# Designing an antibody Fv against FliT

The target is flagellar protein FliT from Laribacter hongkongensis: MAMSEPVHELHSVLRQLEAWLNSSGEDVSQLEAALTRYSEQAALLADLLEQDSVPADQLSGLAELHQRVFALMQSRHADLAHQLSSERQVTRIQRAYGG

The starting Fv, numbered sequentially along its heavy (H:) and light (L:) chains, with target residues left unprefixed: VH: QVQLVESGAEVKKPGSSVKVSCKASGGSLNNHAASWVRQAPGQGPEWMGGIIPLLVREKYAPKFQGRVTITADDFAGTVYMELSSLRSEDTAMYYCAKSNDMKILSPMDVWGKGTTVTVSS VL: QSVLTQPPSVSAAPGQKVTISCSGSSSNIGVGGVSWYQQLPGTAPKLLIYDNNKRPSGIPDRFSGSKSGTSATLGITGLQTGDEADYYCGTKDRSGTREWVFGGGTKLTVL

Structure prediction before any mutation:
């Protein structure tokens, strides 16, 4: 398997988040959908990793991209938490990116 | 080369909680899983649980499920373990360790020096 | 209480060979890669062997590992007094909620 589907999907979601954050993103529904998709694909990837179904070398580019998105979200942490309509998503943002 | 350093030794009363931190330096934990392992005096190591910080995925040994919480602050390179409802038998050396991959149930290739938690009345 | 069983102690003279056994089950050693850890007095465990027989960088080749069925063995040749330590096997266990398990340890004395 050249690249597992959750790894590909997580790259896609993180690039979408990066673009949204860099454009001053105003469409909160896009942010909420991306965060939901991230959570879904992260859970699938974690399960595959427990099953030894993903070569570890597929993950280095993902970690780098995540770190860029993490920094962008941290700089906007309070604003993003205020904009989101779901208390679950607010808690997720604060847990993951509120540092 | 990543290095791991646990927070300082603690003395606690039965029934209280302890939160131990583990700071990474010389690298980050973003490409790794981290684990907490304890070792009571004169005994072998005992895996308590671990976390994949990038995926926000925790796993706990059944013995500690419900009493242990493992969290991470990927940005600062710190992993935490909180153990609640402390008993005298929780007196041990507590280590943090990392894997070389993002699998919690993988060999632990780097270990901190450990920190003592003493539970006494 | 350890899921993995090791002899409590072994001894041999400097320059000799020793083996340390680790017995488990089909739910752990039978399906998982076995690791070995050295714990020198007063220090944290150090990884010697992973995935049954692989050495991390910096571990000399006089340390070796093997696995057969539900048992694993650490071999140490050319024993040195600095090898006096506790040795632990470890692997994943899938018999219930998945977890990592260690053996109870073997104290190596170099006489």
């Amino acid at each position: 398997m050249a690249m597992s589907e959750p790894v590909h999907e997580l790259h896609s979601v993180l690039r979408q988040l990066e673009a949204w954050l860099n454009s001053s993103g105003e469409d909160v529904s896009q942010l909420e959908a991306a965060l939901t998709r991230y959570s879904e694909q992260a859970a699938l990837l974690a399960d595959l990793l427990e099953q030894d179904s993903v070569p570890a070398d597929q993950l280095s580019g993902l970690a780098e991209l995540h770190q860029r998105v993490f920094a962008l979200m941290q700089s906007r942490h309070a604003d993003l938490a205020h904009q989101l309509s779901s208390e679950r998503q607010v808690t997720r943002i604060q847990r993951a990116y509120g540092g | 080369q990543v290095q791991l350093v646990e927070s300082g030794a603690e003395v606690k009363k039965p029934g209280s909680s302890v939160k131990v931190s583990c700071k990474a330096s010389g690298g980050s934990l973003n490409n790794h899983a981290a684990s907490w392992v304890r070792q009571a005096p004169g005994q072998g190591p005992e895996w308590m649980g671990g976390i994949i910080p990038l995926l926000v995925r925790e796993k706990y040994a059944p013995k500690f499920q419900g009493r242990v919480t493992i969290t991470a602050d990927d940005f600062a390179g710190t992993v935490y373990m909180e153990l609640s409802s402390l008993r005298s038998e929780d007196t041990a050396m507590y280590y943090c360790a990392k894997s070389n991959d993002m699998k919690i149930l993988s060999p632990m290739d780097v270990w901190g020096k450990g920190t003592t938690v003493t539970v006494s009345s | 209480q350890s899921v993995l069983t090791q002899p409590p102690s072994v001894s041999a003279a400097p320059g000799q060979k020793v083996t340390i056994s680790c017995s488990g089950s089909s739910s752990n050693i039978g399906v998982g890669g076995v690791s070995w850890y050295q714990q020198l007095p007063g220090t944290a465990p150090k990884l010697l062997i992973y995935d049954n027989n692989k050495r991390p960088s910096g571990i000399p080749d006089r340390f070796s590992g093997s696995k057969s069925g539900t048992s694993a063995t650490l071999g140490i040749t050319g024993l040195q007094t600095g090898d006096e330590a506790d040795y632990y096997c470890g692997t994943k266990d899938r018999s219930g909620t998945r977890e990592w398990v260690f053996g109870g340890g073997t104290k190596l004395t170099v006489l």

Every structure and binding outcome here is computed, and none is measured.

## Design 1

Q: H:R57 in CDR-H2 salt-bridges D47 and E50, hydrogen-bonds to the A43 backbone and contacts A46; H:K59 grazes E50. Do H:R57P and H:K59G enhance predicted binding?

A: No, they diminish it, and no reliable pose emerges. Removing positive charge beside an acidic patch probably hurts, and proline may distort the loop.

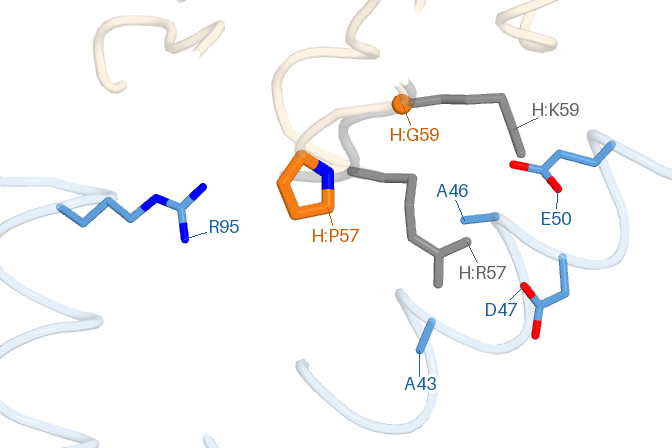
H:R57P and H:K59G overlaid on the earlier pose near A43, D47 and E50, with old side chains gray, new ones orange and target residues blue. In every panel, a dashed line is a polar contact in that particular model; a bond that most other predictions lack is treated as absent in the text.

## Design 2

Q: H:L55 in CDR-H2 rests against A42, L45 and A46. Is H:L55M with H:R57G predicted to be affinity-enhancing, affinity-reducing or affinity-neutral?

A: Affinity-reducing, again without a trustworthy pose. Methionine stays hydrophobic, so the missing arginine is the likelier cause.

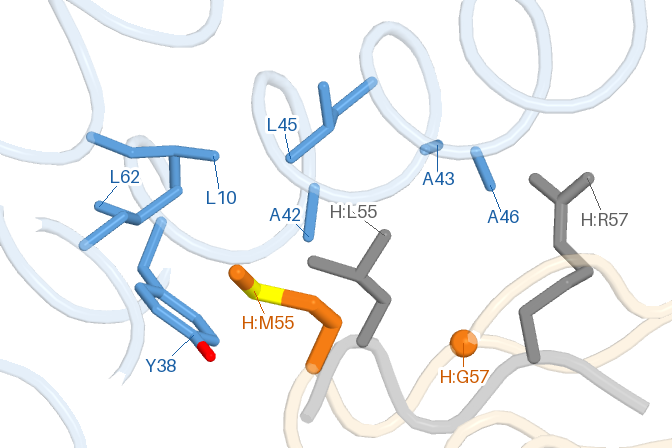
H:L55M and H:R57G near A42, A43, L45 and A46.

## Design 3

Q: H:S28 in CDR-H1 has no stable contact; H:L54 in CDR-H2 touches H66 and makes a backbone hydrogen bond to Y38. How do H:S28T and H:L54M compare with the baseline?

A: They are predicted to outperform it by far and become the baseline. H:M54 keeps the old contacts and adds L62, while H:T28 brushes Q67. Flexible methionine plausibly fits this hydrophobic spot better, though neither substitution is tested alone.

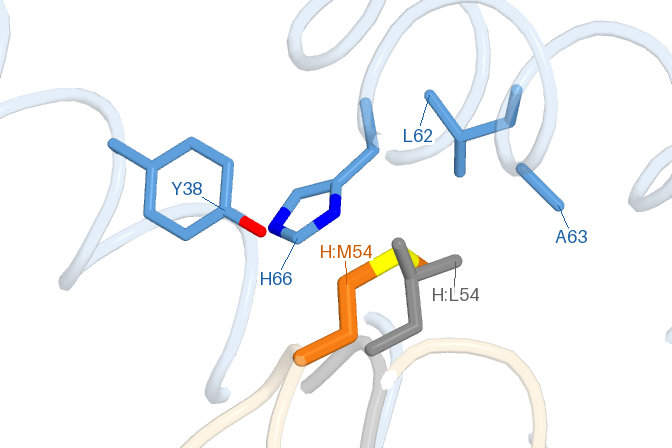
H:L54M beside Y38, L62 and H66.

## Design 4

Q: H:L55 covers A42, L45 and A46, and H:M102 in CDR-H3 meets L59. True or false: H:L55F with H:M102L is predicted to bind about as well as the baseline?

A: False; it ranks lower. H:L102 retains L59 and H:F55 adds L49 and L62, but H:R57 loses its hydrogen bond to A43. The ring may displace its neighbours.

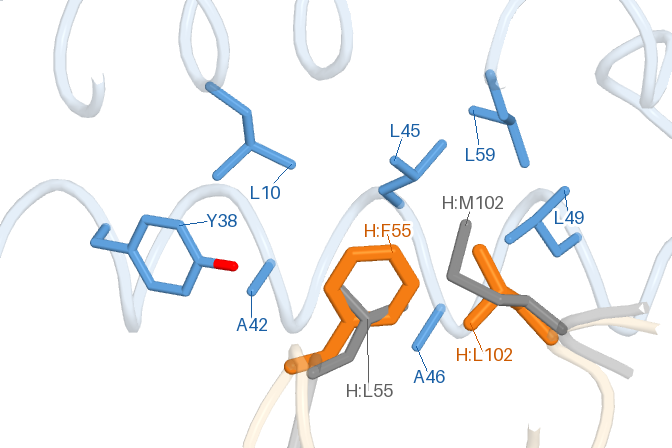
H:L55F and H:M102L near A42, L45, L49 and L59.

## Design 5

Q: H:L55 and H:R57 face the helix spanning A42 to D47; L:R98 hydrogen-bonds to the E50 backbone. Where do H:L55W, H:R57I and L:R98T together rank in predicted binding?

A: Far below the baseline. The pose shifts: H:W55 adds Y38 and L49, H:I57 lies against A42 and A43, and L:T98 disengages. CDR-H3 gains backbone hydrogen bonds to E50, but the salt bridges to D47 and from L:R94 to D52 disappear. The new contacts apparently cannot replace those lost.

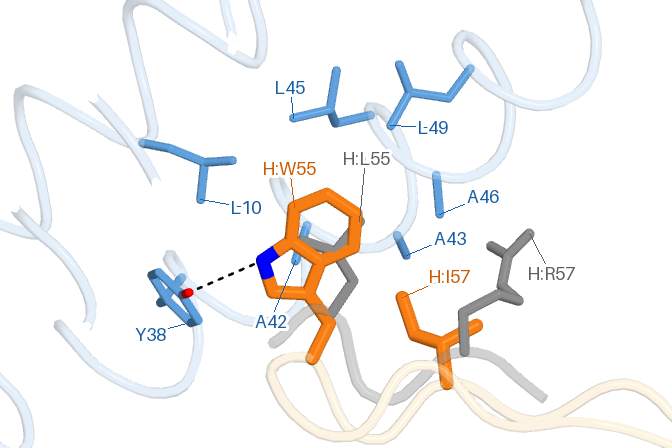
H:L55W and H:R57I near Y38, A42, A43 and L49.

## Design 6

Q: H:N31 in CDR-H1 touches A63; H:K103 in CDR-H3 and L:R94 in CDR-L3 salt-bridge the loop residue D52. Do H:N31D, H:K103E and L:R94G leave predicted binding unchanged?

A: No, it goes down. H:D31 keeps A63, but H:E103 only skims L49 and D52, L:G94 loses contact, and L:K92 also releases D52. Glutamate is probably repelled by this aspartate.

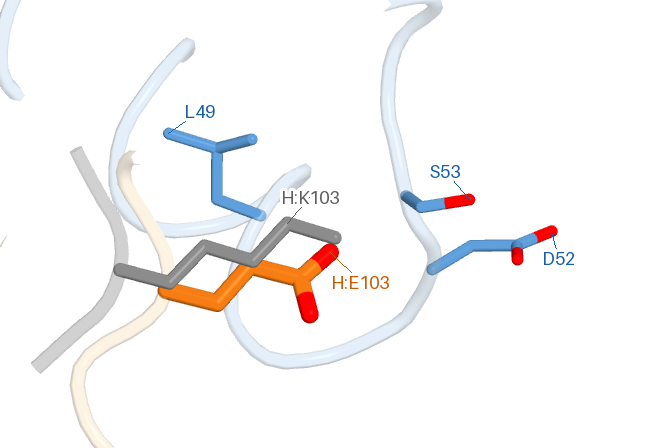
H:K103E beside L49, D52 and S53.

## Design 7

Q: H:N30 in CDR-H1 grazes H66, H:M102 meets L59, and L:R94 pairs with D52. Do H:N30Y, H:M102N and L:R94K enhance predicted binding?

A: No, it is greatly diminished, with no dependable pose. Polar asparagine may suit L59 poorly, or tyrosine may crowd H66; the causes cannot be separated.

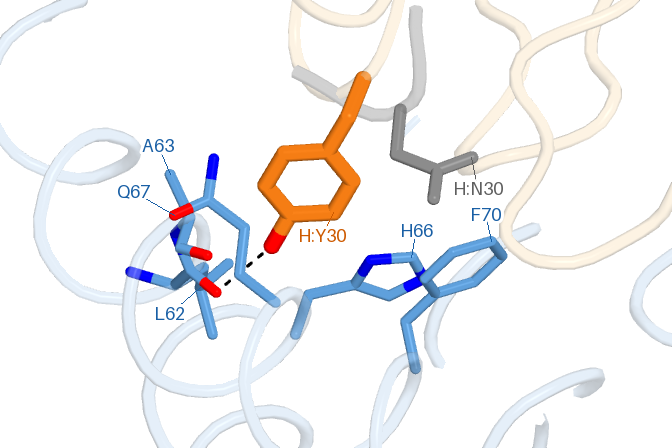
H:N30Y near H66, Q67 and F70.

## Design 8

Q: H:K103 pairs with D52, and L:R98 bonds to the E50 backbone. How should the predicted effect of H:K103W with L:R98D be categorised?

A: Strongly affinity-reducing. H:W103 leans on L49 and D52, L:D98 hardly reaches E50, and L:R94 loses its salt bridge. Removing positive charge and adding negative charge likely clashes with this acidic patch.

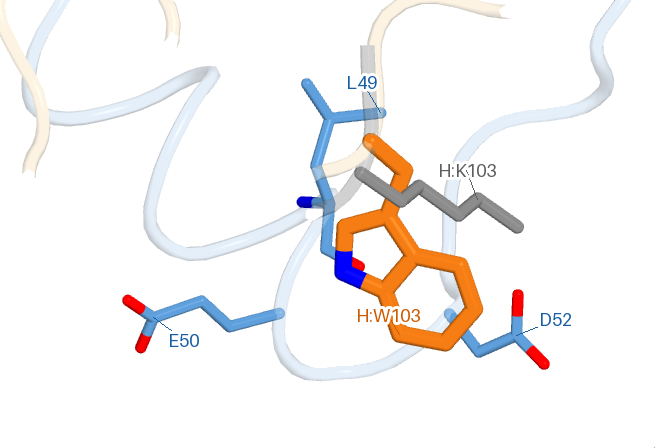
H:K103W beside L49, E50 and D52.

## Design 9

Q: H:R57 engages A43, A46 and D47, while L:R94 pairs with D52. How do H:R57H and L:R94F compare with the baseline in predicted binding?

A: They probably underperform it. H:H57 keeps only A46, and L:F94 finds no lasting contact. Both rings lack arginine's reach and dependable charge, a likely explanation.

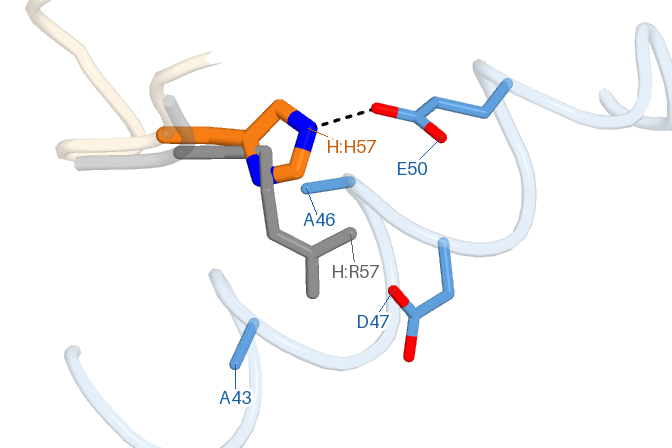
H:R57H near A43, A46 and D47.

## Design 10

Q: H:N100 in CDR-H3 has no stable contact; L:K92 in CDR-L3 salt-bridges D52. True or false: H:N100S with L:K92Y is predicted to match the baseline?

A: False; it ranks higher and becomes the baseline. L:Y92 lies against E50 and hydrogen-bonds to it, while H:K59 settles against E50 and H:L105 against D52. With other cations still serving D52, this lysine may be dispensable. H:S100 makes no steady contact but could influence loop shape.

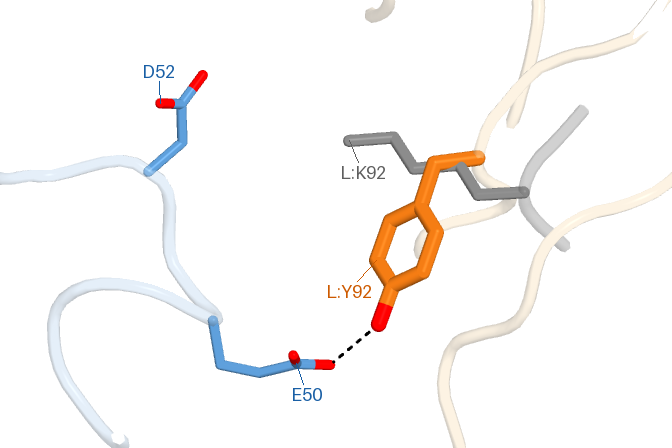
L:K92Y beside E50 and D52.

## Design 11

Q: H:M54 engages Y38, L62 and H66; H:L55 covers A42, L45 and A46. Where do H:M54W and H:L55Y rank in predicted binding?

A: Far below the baseline. H:W54 adds A63 and a hydrogen bond to H66 but loses Y38. H:Y55 leaves its patch and merely brushes R95 and G98. The paired rings seem too bulky here.

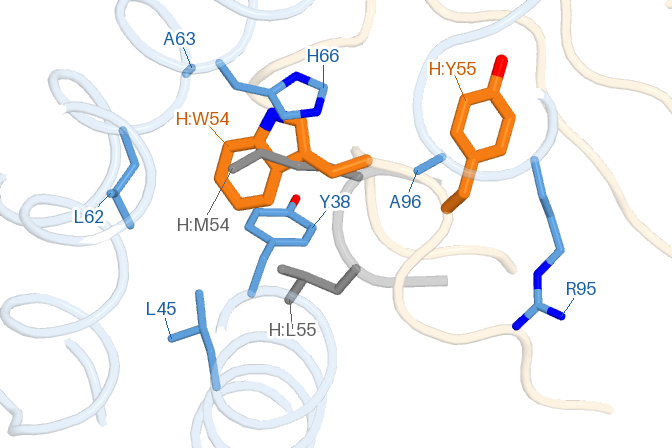
H:M54W and H:L55Y near Y38, L62, H66 and R95.

## Design 12

Q: H:N31 touches A63, H:K103 contacts L49 and salt-bridges D52, and H:L105 in CDR-H3 rests on E50 and D52. Do H:N31T, H:K103Y and H:L105N leave predicted binding unchanged?

A: No, it goes up, and all are carried forward. In a shifted pose, H:T31 adds H66 and a hydrogen bond to Q67. H:Y103 contacts L49, D52 and L59 and hydrogen-bonds to the V54 backbone. H:N105 hydrogen-bonds to D52, which also gains a salt bridge from L:R98, although L:Y92 loses its bond to E50. Together, these new partners plausibly outweigh the lost lysine.

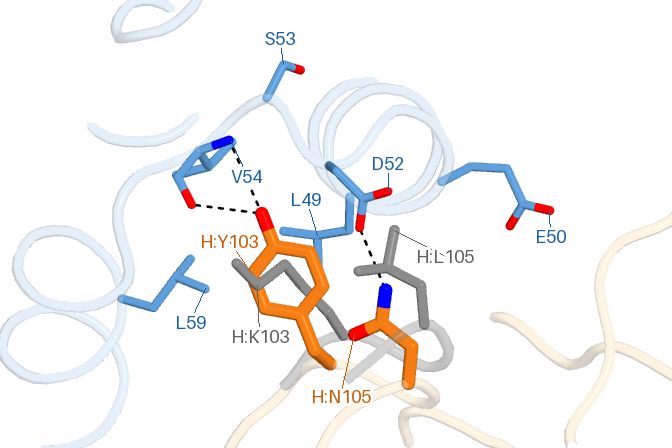
H:K103Y and H:L105N near L49, D52, V54 and L59.

## Design 13

Q: H:M54 sits against L62 and H66, and H:Y103 bonds to the V54 backbone. Do H:M54R and H:Y103F enhance predicted binding?

A: No, it drops sharply, and no credible pose is found. Arginine probably brings an unwelcome charge to a hydrophobic spot, while phenylalanine lacks tyrosine's hydroxyl.

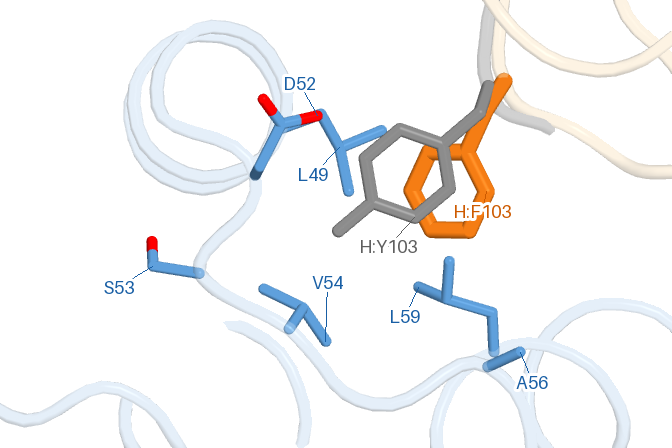
H:Y103F overlaid on the earlier pose near L49, D52, V54 and L59.

## Design 14

Q: H:Y103 engages L49, D52, V54 and L59; L:S95 in CDR-L3 has no stable contact. How should the predicted effect of H:Y103F with L:S95G be categorised?

A: Affinity-reducing. H:F103 contacts L49, A56 and L59 but loses V54, and L:R98 releases D52. The hydroxyl probably matters, though L:G95, still away from the target, could loosen its loop. The milder loss suggests that H:M54R contributed in design 13.

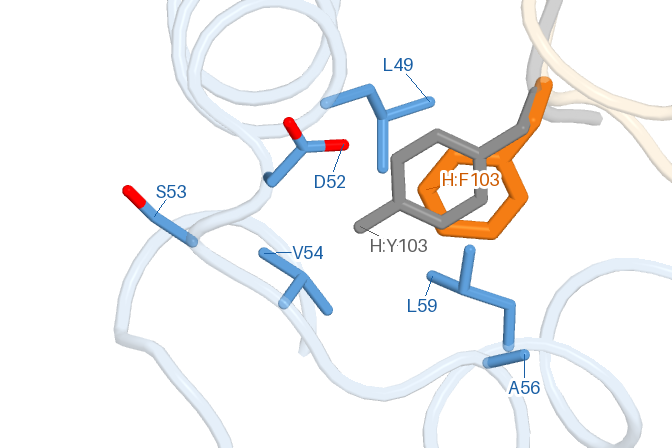
H:Y103F near L49, V54, A56 and L59.

## Design 15

Q: H:T28 now hydrogen-bonds to Q67, H:L55 covers A42, L45 and A46, and H:Y103 spans L49 to V54. How do H:T28A, H:L55N and H:Y103M compare with the baseline?

A: They are predicted to underperform it by far, without a reliable pose. Removing both hydroxyls and placing an amide on a hydrophobic patch may each contribute.

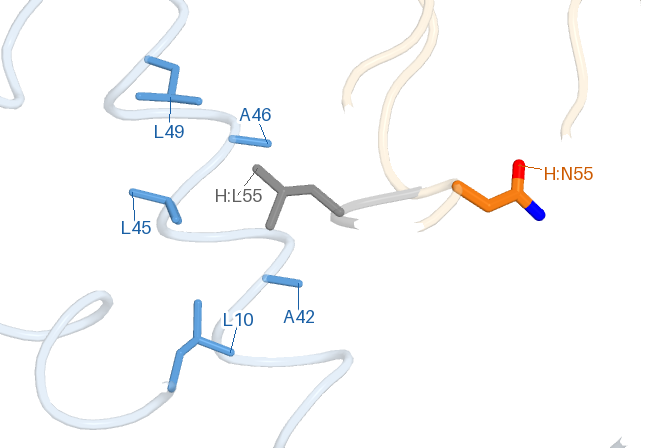
H:L55N overlaid on the earlier pose near A42, L45 and A46.

## What the predictions favor

Design 12 is the best overall, with a confidently modelled interface and far better predicted binding than the start: VH: QVQLVESGAEVKKPGSSVKVSCKASGGTLNTHAASWVRQAPGQGPEWMGGIIPMLVREKYAPKFQGRVTITADDFAGTVYMELSSLRSEDTAMYYCAKSSDMYINSPMDVWGKGTTVTVSS VL: QSVLTQPPSVSAAPGQKVTISCSGSSSNIGVGGVSWYQQLPGTAPKLLIYDNNKRPSGIPDRFSGSKSGTSATLGITGLQTGDEADYYCGTYDRSGTREWVFGGGTKLTVL

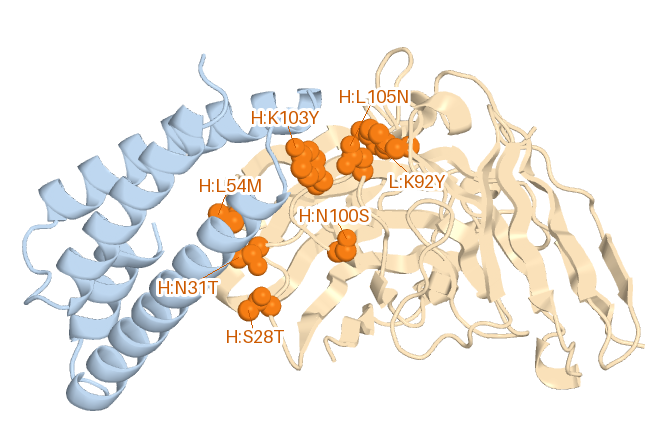
The final complex, with FliT pale blue, the Fv pale orange and side chains differing from the start as orange spheres.

Because substitutions came in groups, each preference is an inference. On the hydrophobic helical surface, the predictions favor non-aromatic, nonpolar side chains: H:M54 against L62 and H66, H:L55 against A42, L45 and A46, and H:M102 against L49 and L59. Framework H:F75 covers F70, M73 and Q74, while the small hydroxyl-bearing H:T28 and H:T31 suit Q67.

The acidic patch favors cations and hydrogen-bond donors: H:R57 for D47, H:K59 for E50, and L:R94, L:R98 and H:N105 for D52. H:Y103 combines a ring for L49 and L59 with a hydroxyl that can reach V54.

The predictions argue against bulky rings or strongly polar side chains at H:54 and H:55, acids facing E50 or D52, and replacing H:R57 or H:Y103.